Binder mutations against a bacterial RNA-binding protein

The target is an RNA-binding protein from Pseudomonadota.

Target sequence: MSADPARLANRSIKESSIKALSIVRPSGSRIAAGEKILEVRRWPAGLAPSEDLLIVENGRFLHAEGDEDADGIAVAIVRVKAVRPFVHADVQAACASYFEEGWLAWELSDVRPLDGAMPVRAARGIYEVDFAWDV

Starting binder sequence: MSEAYEALVRFLERSLNPELRRIGRRMKKEGLLEESVRELVEIIESVDIPSDAERAFLLETLEALAKEHPGEPALQRAIRFLR

Predicted complex (target, then binder):
């Protein structure tokens, strides 16, 4: 019995826990569009360059410990290839309006925009969500 | 003026947004006045603070300033808007 060709042609769907970062609108859309190629944070990502990071865009800044927003939207999957000091020359690439010494630039790579309006929980820091995406 | 006030003025004066620079220059010259805080709130409500790091810095700075001026409702309004 030969293998069913349709089984061999099926697209891979990854359904697993993925690490996520929430980001206030419109910065996530700017990442997905390739405009924002640096994410600026005052803390390091703590991710290996091979780890996928889901970008969850939401309309509210999550300030207090434990804050969450059920209305986040998954906009892209990226990787953080390096974390380095943020410098004044980086302001445009980060789509930022302010520079402060000691802040960190997360160099984004392998940007894979998501074209569905998929709600995903937004939370603070790097957190995990169950998410299904094409590989 | 306090460290929080100086940090606020620095953030505003260094912004690429000209409305934020304008109010920063006014605050540097005139100090913390109720009218200046109210105008700052109006500007913050009308501009896009584009990065999460900038929002976090501004919010922390305003929270510190609000502790120094607990009866200033314009600072509380700015904090609520940025959250």

All structures and outcomes here are computed rather than measured, with each mutation's effect inferred from the predicted interface.

Q: What does valine in place of Leu82, in the binder's fifth helix, do?

A: It is expected to hurt, so the starting design remains the running best. Leucine only grazes the target's Phe61, and the shorter valine has no consistent target contact. So small a loss does not clearly explain the result.

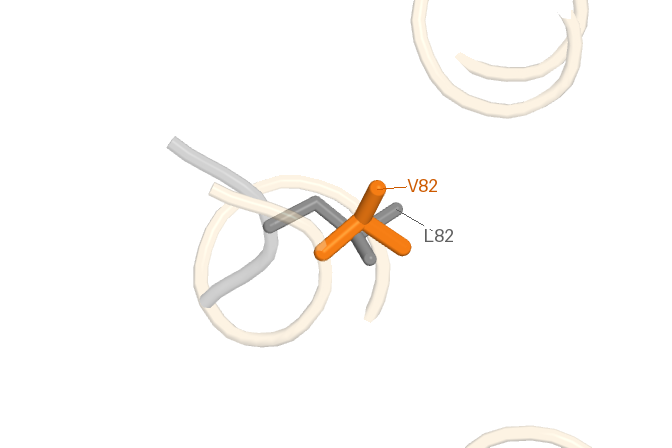
Valine in place of Leu82, with the old side chain gray and the new one orange; target residues, blue in other close-ups, are too distant to appear. Only one of the repeated predictions is pictured each time, with dashes for its possible hydrogen bonds; some don't hold up in repeat predictions, and the text doesn't count them.

Q: How does valine in place of Arg14, in the binder's first helix, fare?

A: The variant ranks far lower. Arginine lies against the target's Tyr98, whereas with valine the binder cannot be placed reliably. A short, branched side chain may lack the reach to cover that ring.

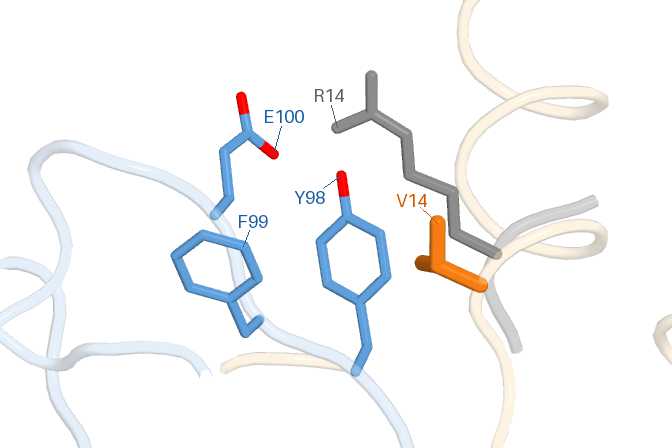
Valine in place of Arg14, beside the target's Tyr98, Phe99 and Glu100.

Q: What about methionine in place of Glu54, in the binder's fourth helix?

A: This is expected to be a much weaker binder. Glutamate nestles among the target's Ala96, Ser97, Tyr98 and Trp103, hydrogen bonding to the Ser97 side chain and the backbone of Ser97 and Tyr98. Methionine gives no dependable model of the complex, plausibly because it offers similar length without the oxygens that accept those bonds.

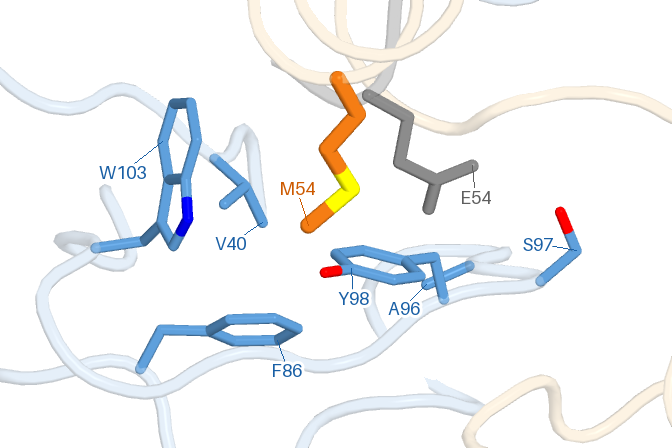
Methionine in place of Glu54, among target residues including Ala96, Ser97, Tyr98 and Trp103.

Q: And if the binder has serine in place of Glu54?

A: It ranks lower, and glutamate stays. Serine merely brushes the target's Tyr98 and Trp103, apparently too short to reproduce glutamate's hydrogen bonds. The binder's Asp48 also loses its salt bridge to the target's Arg30, and the binder's Phe57 comes away from Tyr98. This position seems to need both polarity and reach.

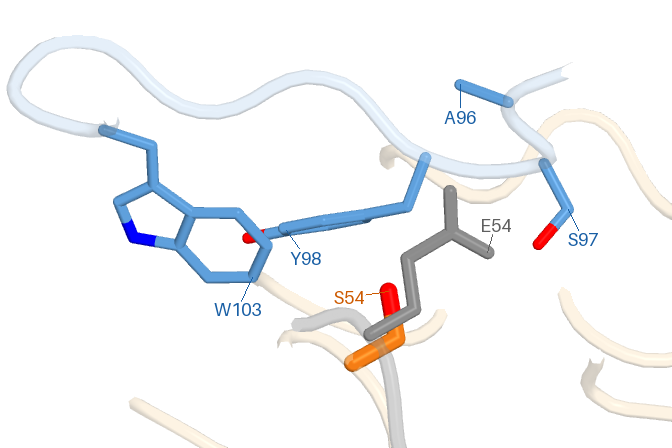
Serine in place of Glu54, with the target's Ala96, Ser97, Tyr98 and Trp103.

Q: What follows from tryptophan in place of Phe11, in the binder's first helix?

A: The mutation is expected to hurt badly. Phenylalanine rests on the target's Tyr98, but with tryptophan the binding arrangement becomes uncertain. Although both are aromatic, the larger double ring may not fit the same space.

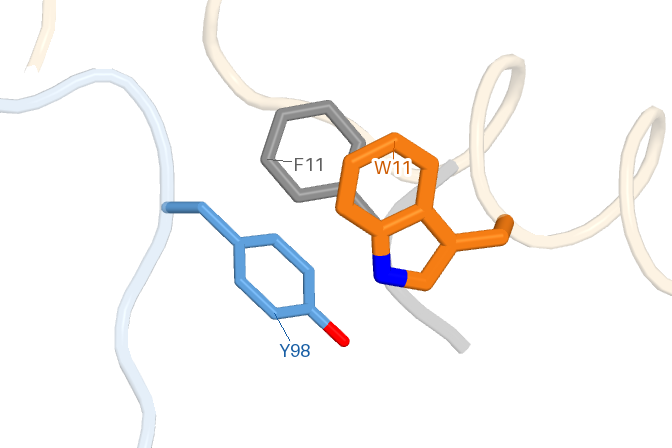
Tryptophan in place of Phe11, next to the target's Tyr98.

Q: Does tyrosine in place of Arg55, in the binder's fourth helix, help or hurt?

A: It is expected to help, and this variant becomes the running best. Both side chains lie against the target's Val24 and Phe61, a nonpolar patch that probably suits an aromatic ring better than a flexible, charged arginine. The gain comes even though the binder's Glu54 loses contact with the target's Ala96.

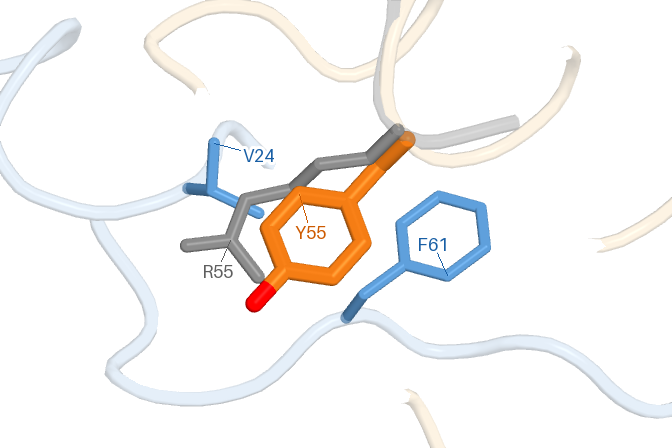
Tyrosine in place of Arg55, alongside the target's Val24 and Phe61.

Q: With Tyr55 carried forward, what does glutamine in place of Ala53, in the same helix, do?

A: The design ranks far lower. Alanine sits against the target's Val40 and Trp103. Glutamine keeps those neighbors and reaches the target's Arg41 and Arg42, hydrogen bonding to the latter's backbone, while the binder's Pro50 leaves the target's Ala96. Despite the added contacts, the extra bulk may disturb a close fit.

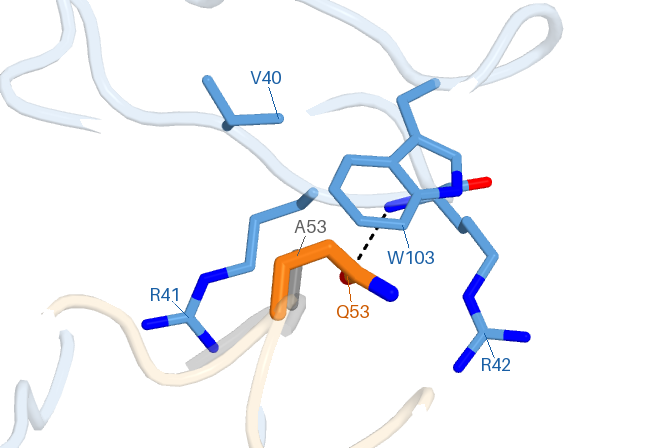
Glutamine in place of Ala53, with the target's Val40, Arg41, Arg42 and Trp103.

Q: How about threonine in place of Ser51, in the loop before the binder's fourth helix?

A: This variant ranks higher and takes over as the running best. Serine only skims the target's Val24 and Ser27, whereas threonine settles against the target's Ala96. Its extra methyl group plausibly supplies a small nonpolar contact without giving up the hydroxyl.

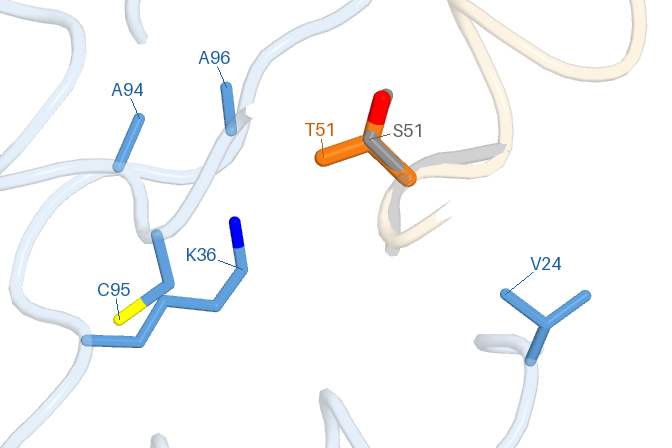
Threonine in place of Ser51, near target residues including Val24, Cys95 and Ala96.

Q: Now that the binder also carries Thr51, how does glutamine in place of Ala53 fare?

A: Again it is expected to hurt greatly. This time glutamine touches the target's Val40 and Trp103 just as alanine does, and the binder's Arg10 loses a hydrogen bond to the target's Tyr98. A large setback in both backgrounds suggests that this spot favors a small side chain.

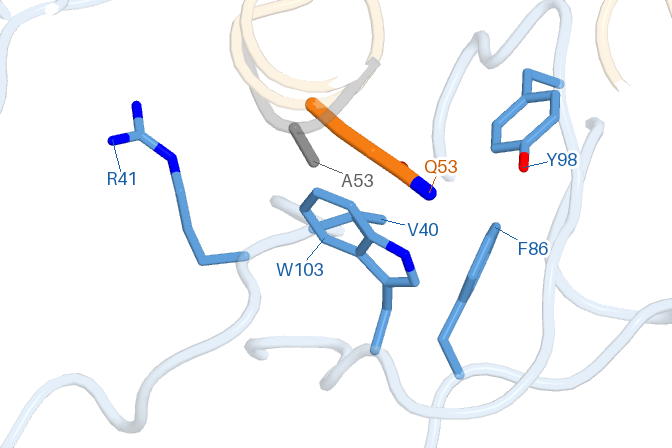
Glutamine in place of Ala53, amid target residues including Val40, Tyr98 and Trp103.

Q: What happens with threonine in place of Leu16, in the loop after the binder's first helix?

A: The result is expected to be a stronger binder, so Thr16 joins Thr51 and Tyr55 in the running best. Old and new residues alike touch the target's Ser97 and share a backbone hydrogen bond with it.

The differences lie elsewhere. The binder's Arg14 now meets the target's Phe99, hydrogen bonds to its backbone and forms a salt bridge with the target's Glu101, although the binder's Glu54 loses its bond to the target's Tyr98 backbone. Threonine may act indirectly, letting the end of the helix sit more favorably.

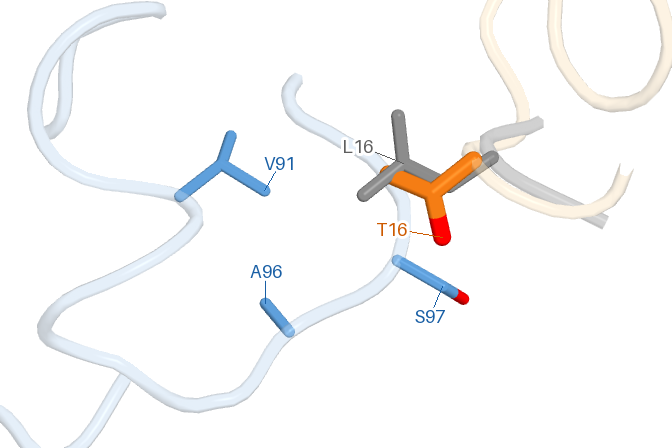
Threonine in place of Leu16, beside the target's Val91, Ala96 and Ser97.

Q: What is the effect of lysine in place of Asp52, at the start of the binder's fourth helix?

A: It ranks far lower. Aspartate tucks among the target's Ile23, Val24, Arg41 and Phe61, with a hydrogen bond to the Val24 backbone and a salt bridge to Arg41. The target's Glu39 is also close, which might seem to invite a positive charge, yet lysine yields no trustworthy placement. Losing the polar bonds and facing Arg41 with a like charge probably outweigh any attraction to Glu39.

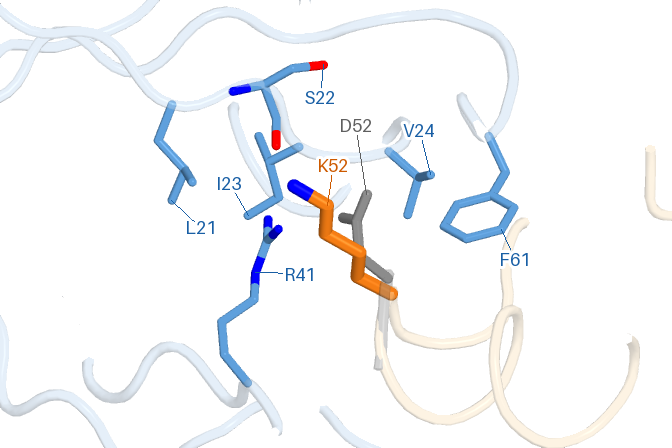
Lysine in place of Asp52, overlaid on the earlier design's pose, with target residues including Ile23, Val24, Arg41 and Phe61.

Q: Where does glutamate in place of Ala56, a turn along that binder helix, rank?

A: About level with the running best, which keeps alanine. Both residues touch the target's Phe61, and glutamate adds a salt bridge as it leans on the target's Arg42. The cost of restraining a charged side chain and removing its water may cancel the benefit.

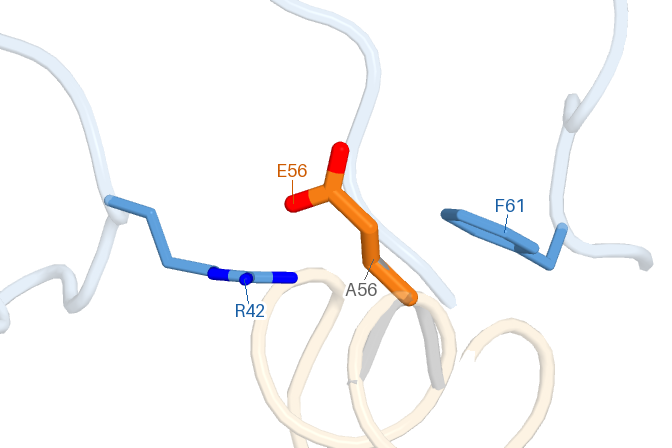
Glutamate in place of Ala56, with the target's Arg42 and Phe61.

Q: And serine in place of Ala56 on the binder?

A: It is expected to make little difference and is not kept. Serine preserves the contact with the target's Phe61 and hydrogen bonds to the target's Arg42, which the binder's Ala53 and Phe57 now also touch. The position appears tolerant, with little to gain from engaging Arg42 further.

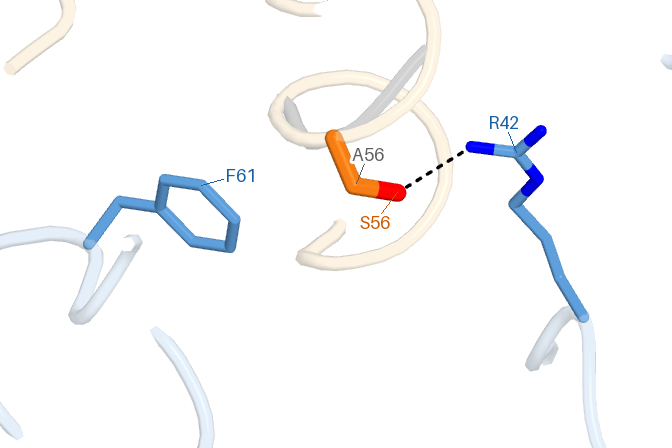
Serine in place of Ala56, near the target's Arg42 and Phe61.

Q: What does histidine in place of Phe11 do in the binder's first helix?

A: A much weaker binder is expected. Histidine still rests on the target's Tyr98 and even hydrogen bonds to it. The binder's Thr16 and Glu54 gain bonds to the target's backbone, and its Leu59 meets the target's Phe61. However, the binder's Arg14 loses its packing against the target's Phe99 and its salt bridge to Glu101, and the binder's Phe57 parts from Tyr98. Phenylalanine's nonpolar ring may organize this region in a way that added hydrogen bonds cannot replace.

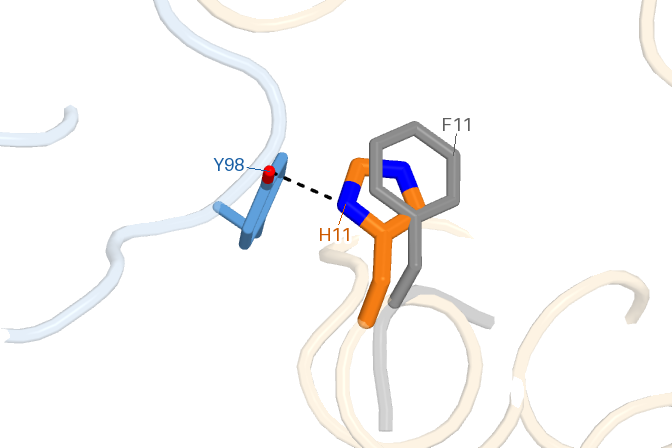
Histidine in place of Phe11, beside the target's Tyr98.

Q: How does phenylalanine in place of Ile49, in the loop before the binder's fourth helix, compare?

A: The ranking is essentially unchanged, and isoleucine stays. Isoleucine makes only glancing contact with the target's Val24, as phenylalanine does with Val24 and Ser97. The binder's Glu54 regains its bond to the target's Tyr98 backbone, without evident benefit. Position 49 seems peripheral to the interface.

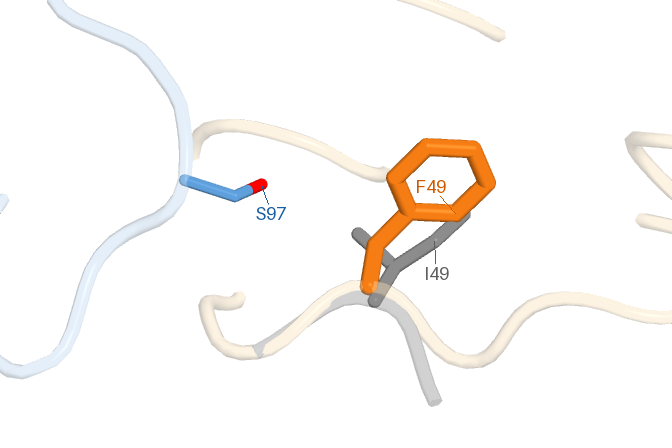
Phenylalanine in place of Ile49, with the target's Ser97.

Q: What comes of isoleucine in place of Arg10, in the binder's first helix?

A: The variant ranks lower. Arginine forms a salt bridge with the target's Glu100, while the uncharged isoleucine just grazes the target's Tyr98. The binder's Arg14 also loses its hold on the target's Phe99 and Glu101, suggesting that the arginines work together along this acidic loop.

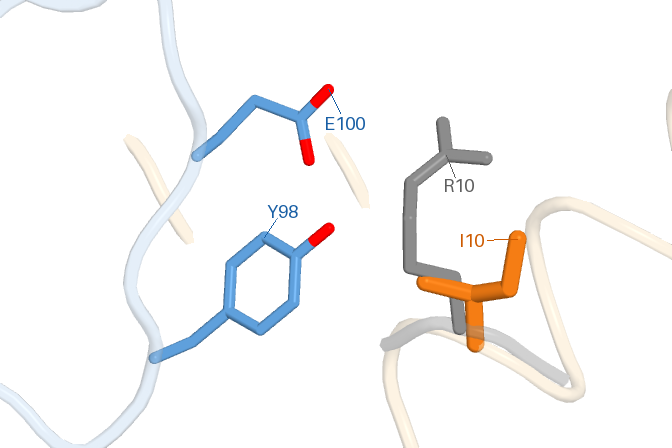
Isoleucine in place of Arg10, near the target's Tyr98 and Glu100.

Q: What if the binder has tryptophan in place of Arg10?

A: That is expected to hurt severely. No convincing bound arrangement emerges, so the new contacts are unknown. Like isoleucine, tryptophan cannot replace the salt bridge to the target's Glu100, and its bulk may add a further penalty.

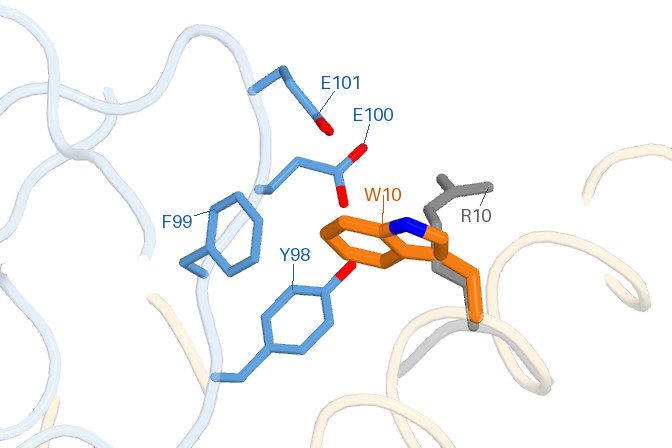
Tryptophan in place of Arg10, superimposed on the earlier design's pose, with the target's Tyr98, Phe99, Glu100 and Glu101.

Q: How does valine in place of Phe11, the neighboring binder residue, turn out?

A: It ranks far lower. With phenylalanine's ring no longer there to meet the target's Tyr98, the binder's position is uncertain. Smaller, larger and more polar replacements all fare poorly, which points to a need for both phenylalanine's shape and its nonpolar character.

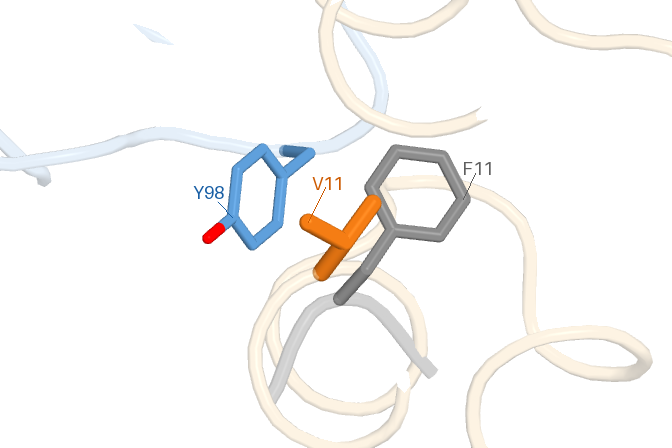
Valine in place of Phe11, laid over the earlier design's pose, beside the target's Tyr98.

Q: What about glutamate in place of Asp52, in the binder's fourth helix?

A: It is expected to be a weaker binder, so aspartate stays. Glutamate keeps the hydrogen bond to the target's Val24 backbone and still touches Arg41 and Phe61, but loses the Arg41 salt bridge and the close fit against Ile23 and Val24. The binder's Arg14 also gives up its packing with the target's Phe99 and its salt bridge to Glu101. Length evidently matters here as well as charge.

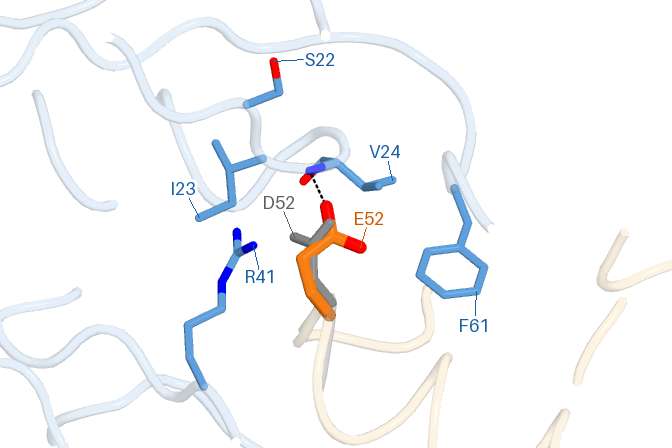
Glutamate in place of Asp52, among the target's Ser22, Ile23, Val24, Arg41 and Phe61.

The best design overall carries threonine in place of Leu16, threonine in place of Ser51 and tyrosine in place of Arg55. It ranks far higher than the start, and its interface is predicted with confidence.

Final binder sequence: MSEAYEALVRFLERSTNPELRRIGRRMKKEGLLEESVRELVEIIESVDIPTDAEYAFLLETLEALAKEHPGEPALQRAIRFLR

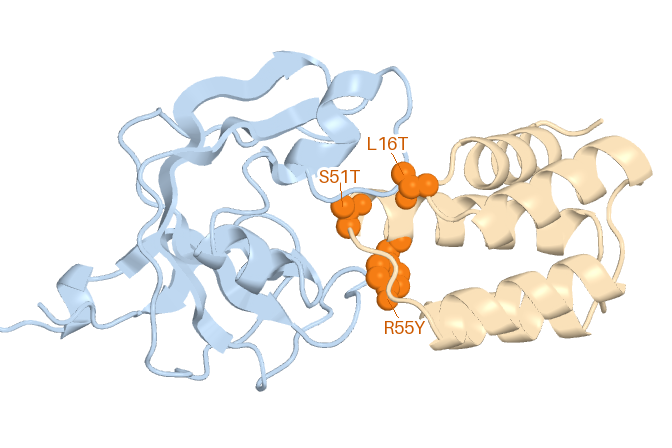
The whole final complex, with the target pale blue, the binder pale orange and the side chains that differ from the start as orange spheres.

Against this target, the predictions favor a binder that closely follows the loop from Ala96 to Trp103. On the binder's first helix, that means phenylalanine at 11 against the target's Tyr98, and arginines at 10 and 14 facing its acidic Glu100 and Glu101. Threonines suit binder loop positions 16 and 51, beside the target's Ser97 and Ala96 respectively.

On the binder's fourth helix, they favor a short, acidic aspartate at 52 for the target's Arg41 and Val24 backbone, a small alanine at 53 against its Val40 and Trp103, a glutamate at 54 to hydrogen bond with its Ser97, and an aromatic tyrosine at 55 over its Val24 and Phe61. Binder positions 49 and 56 accept the replacements tried without gain, while leucine is preferred to valine at 82.

The predictions argue against removing the charges at binder positions 10, 14 and 54, reversing or lengthening the acid at 52, adding bulk at 53 or replacing the ring at 11. They also give no consistent reward for an extra hydrogen bond or salt bridge, so each new contact is best weighed against what it disturbs.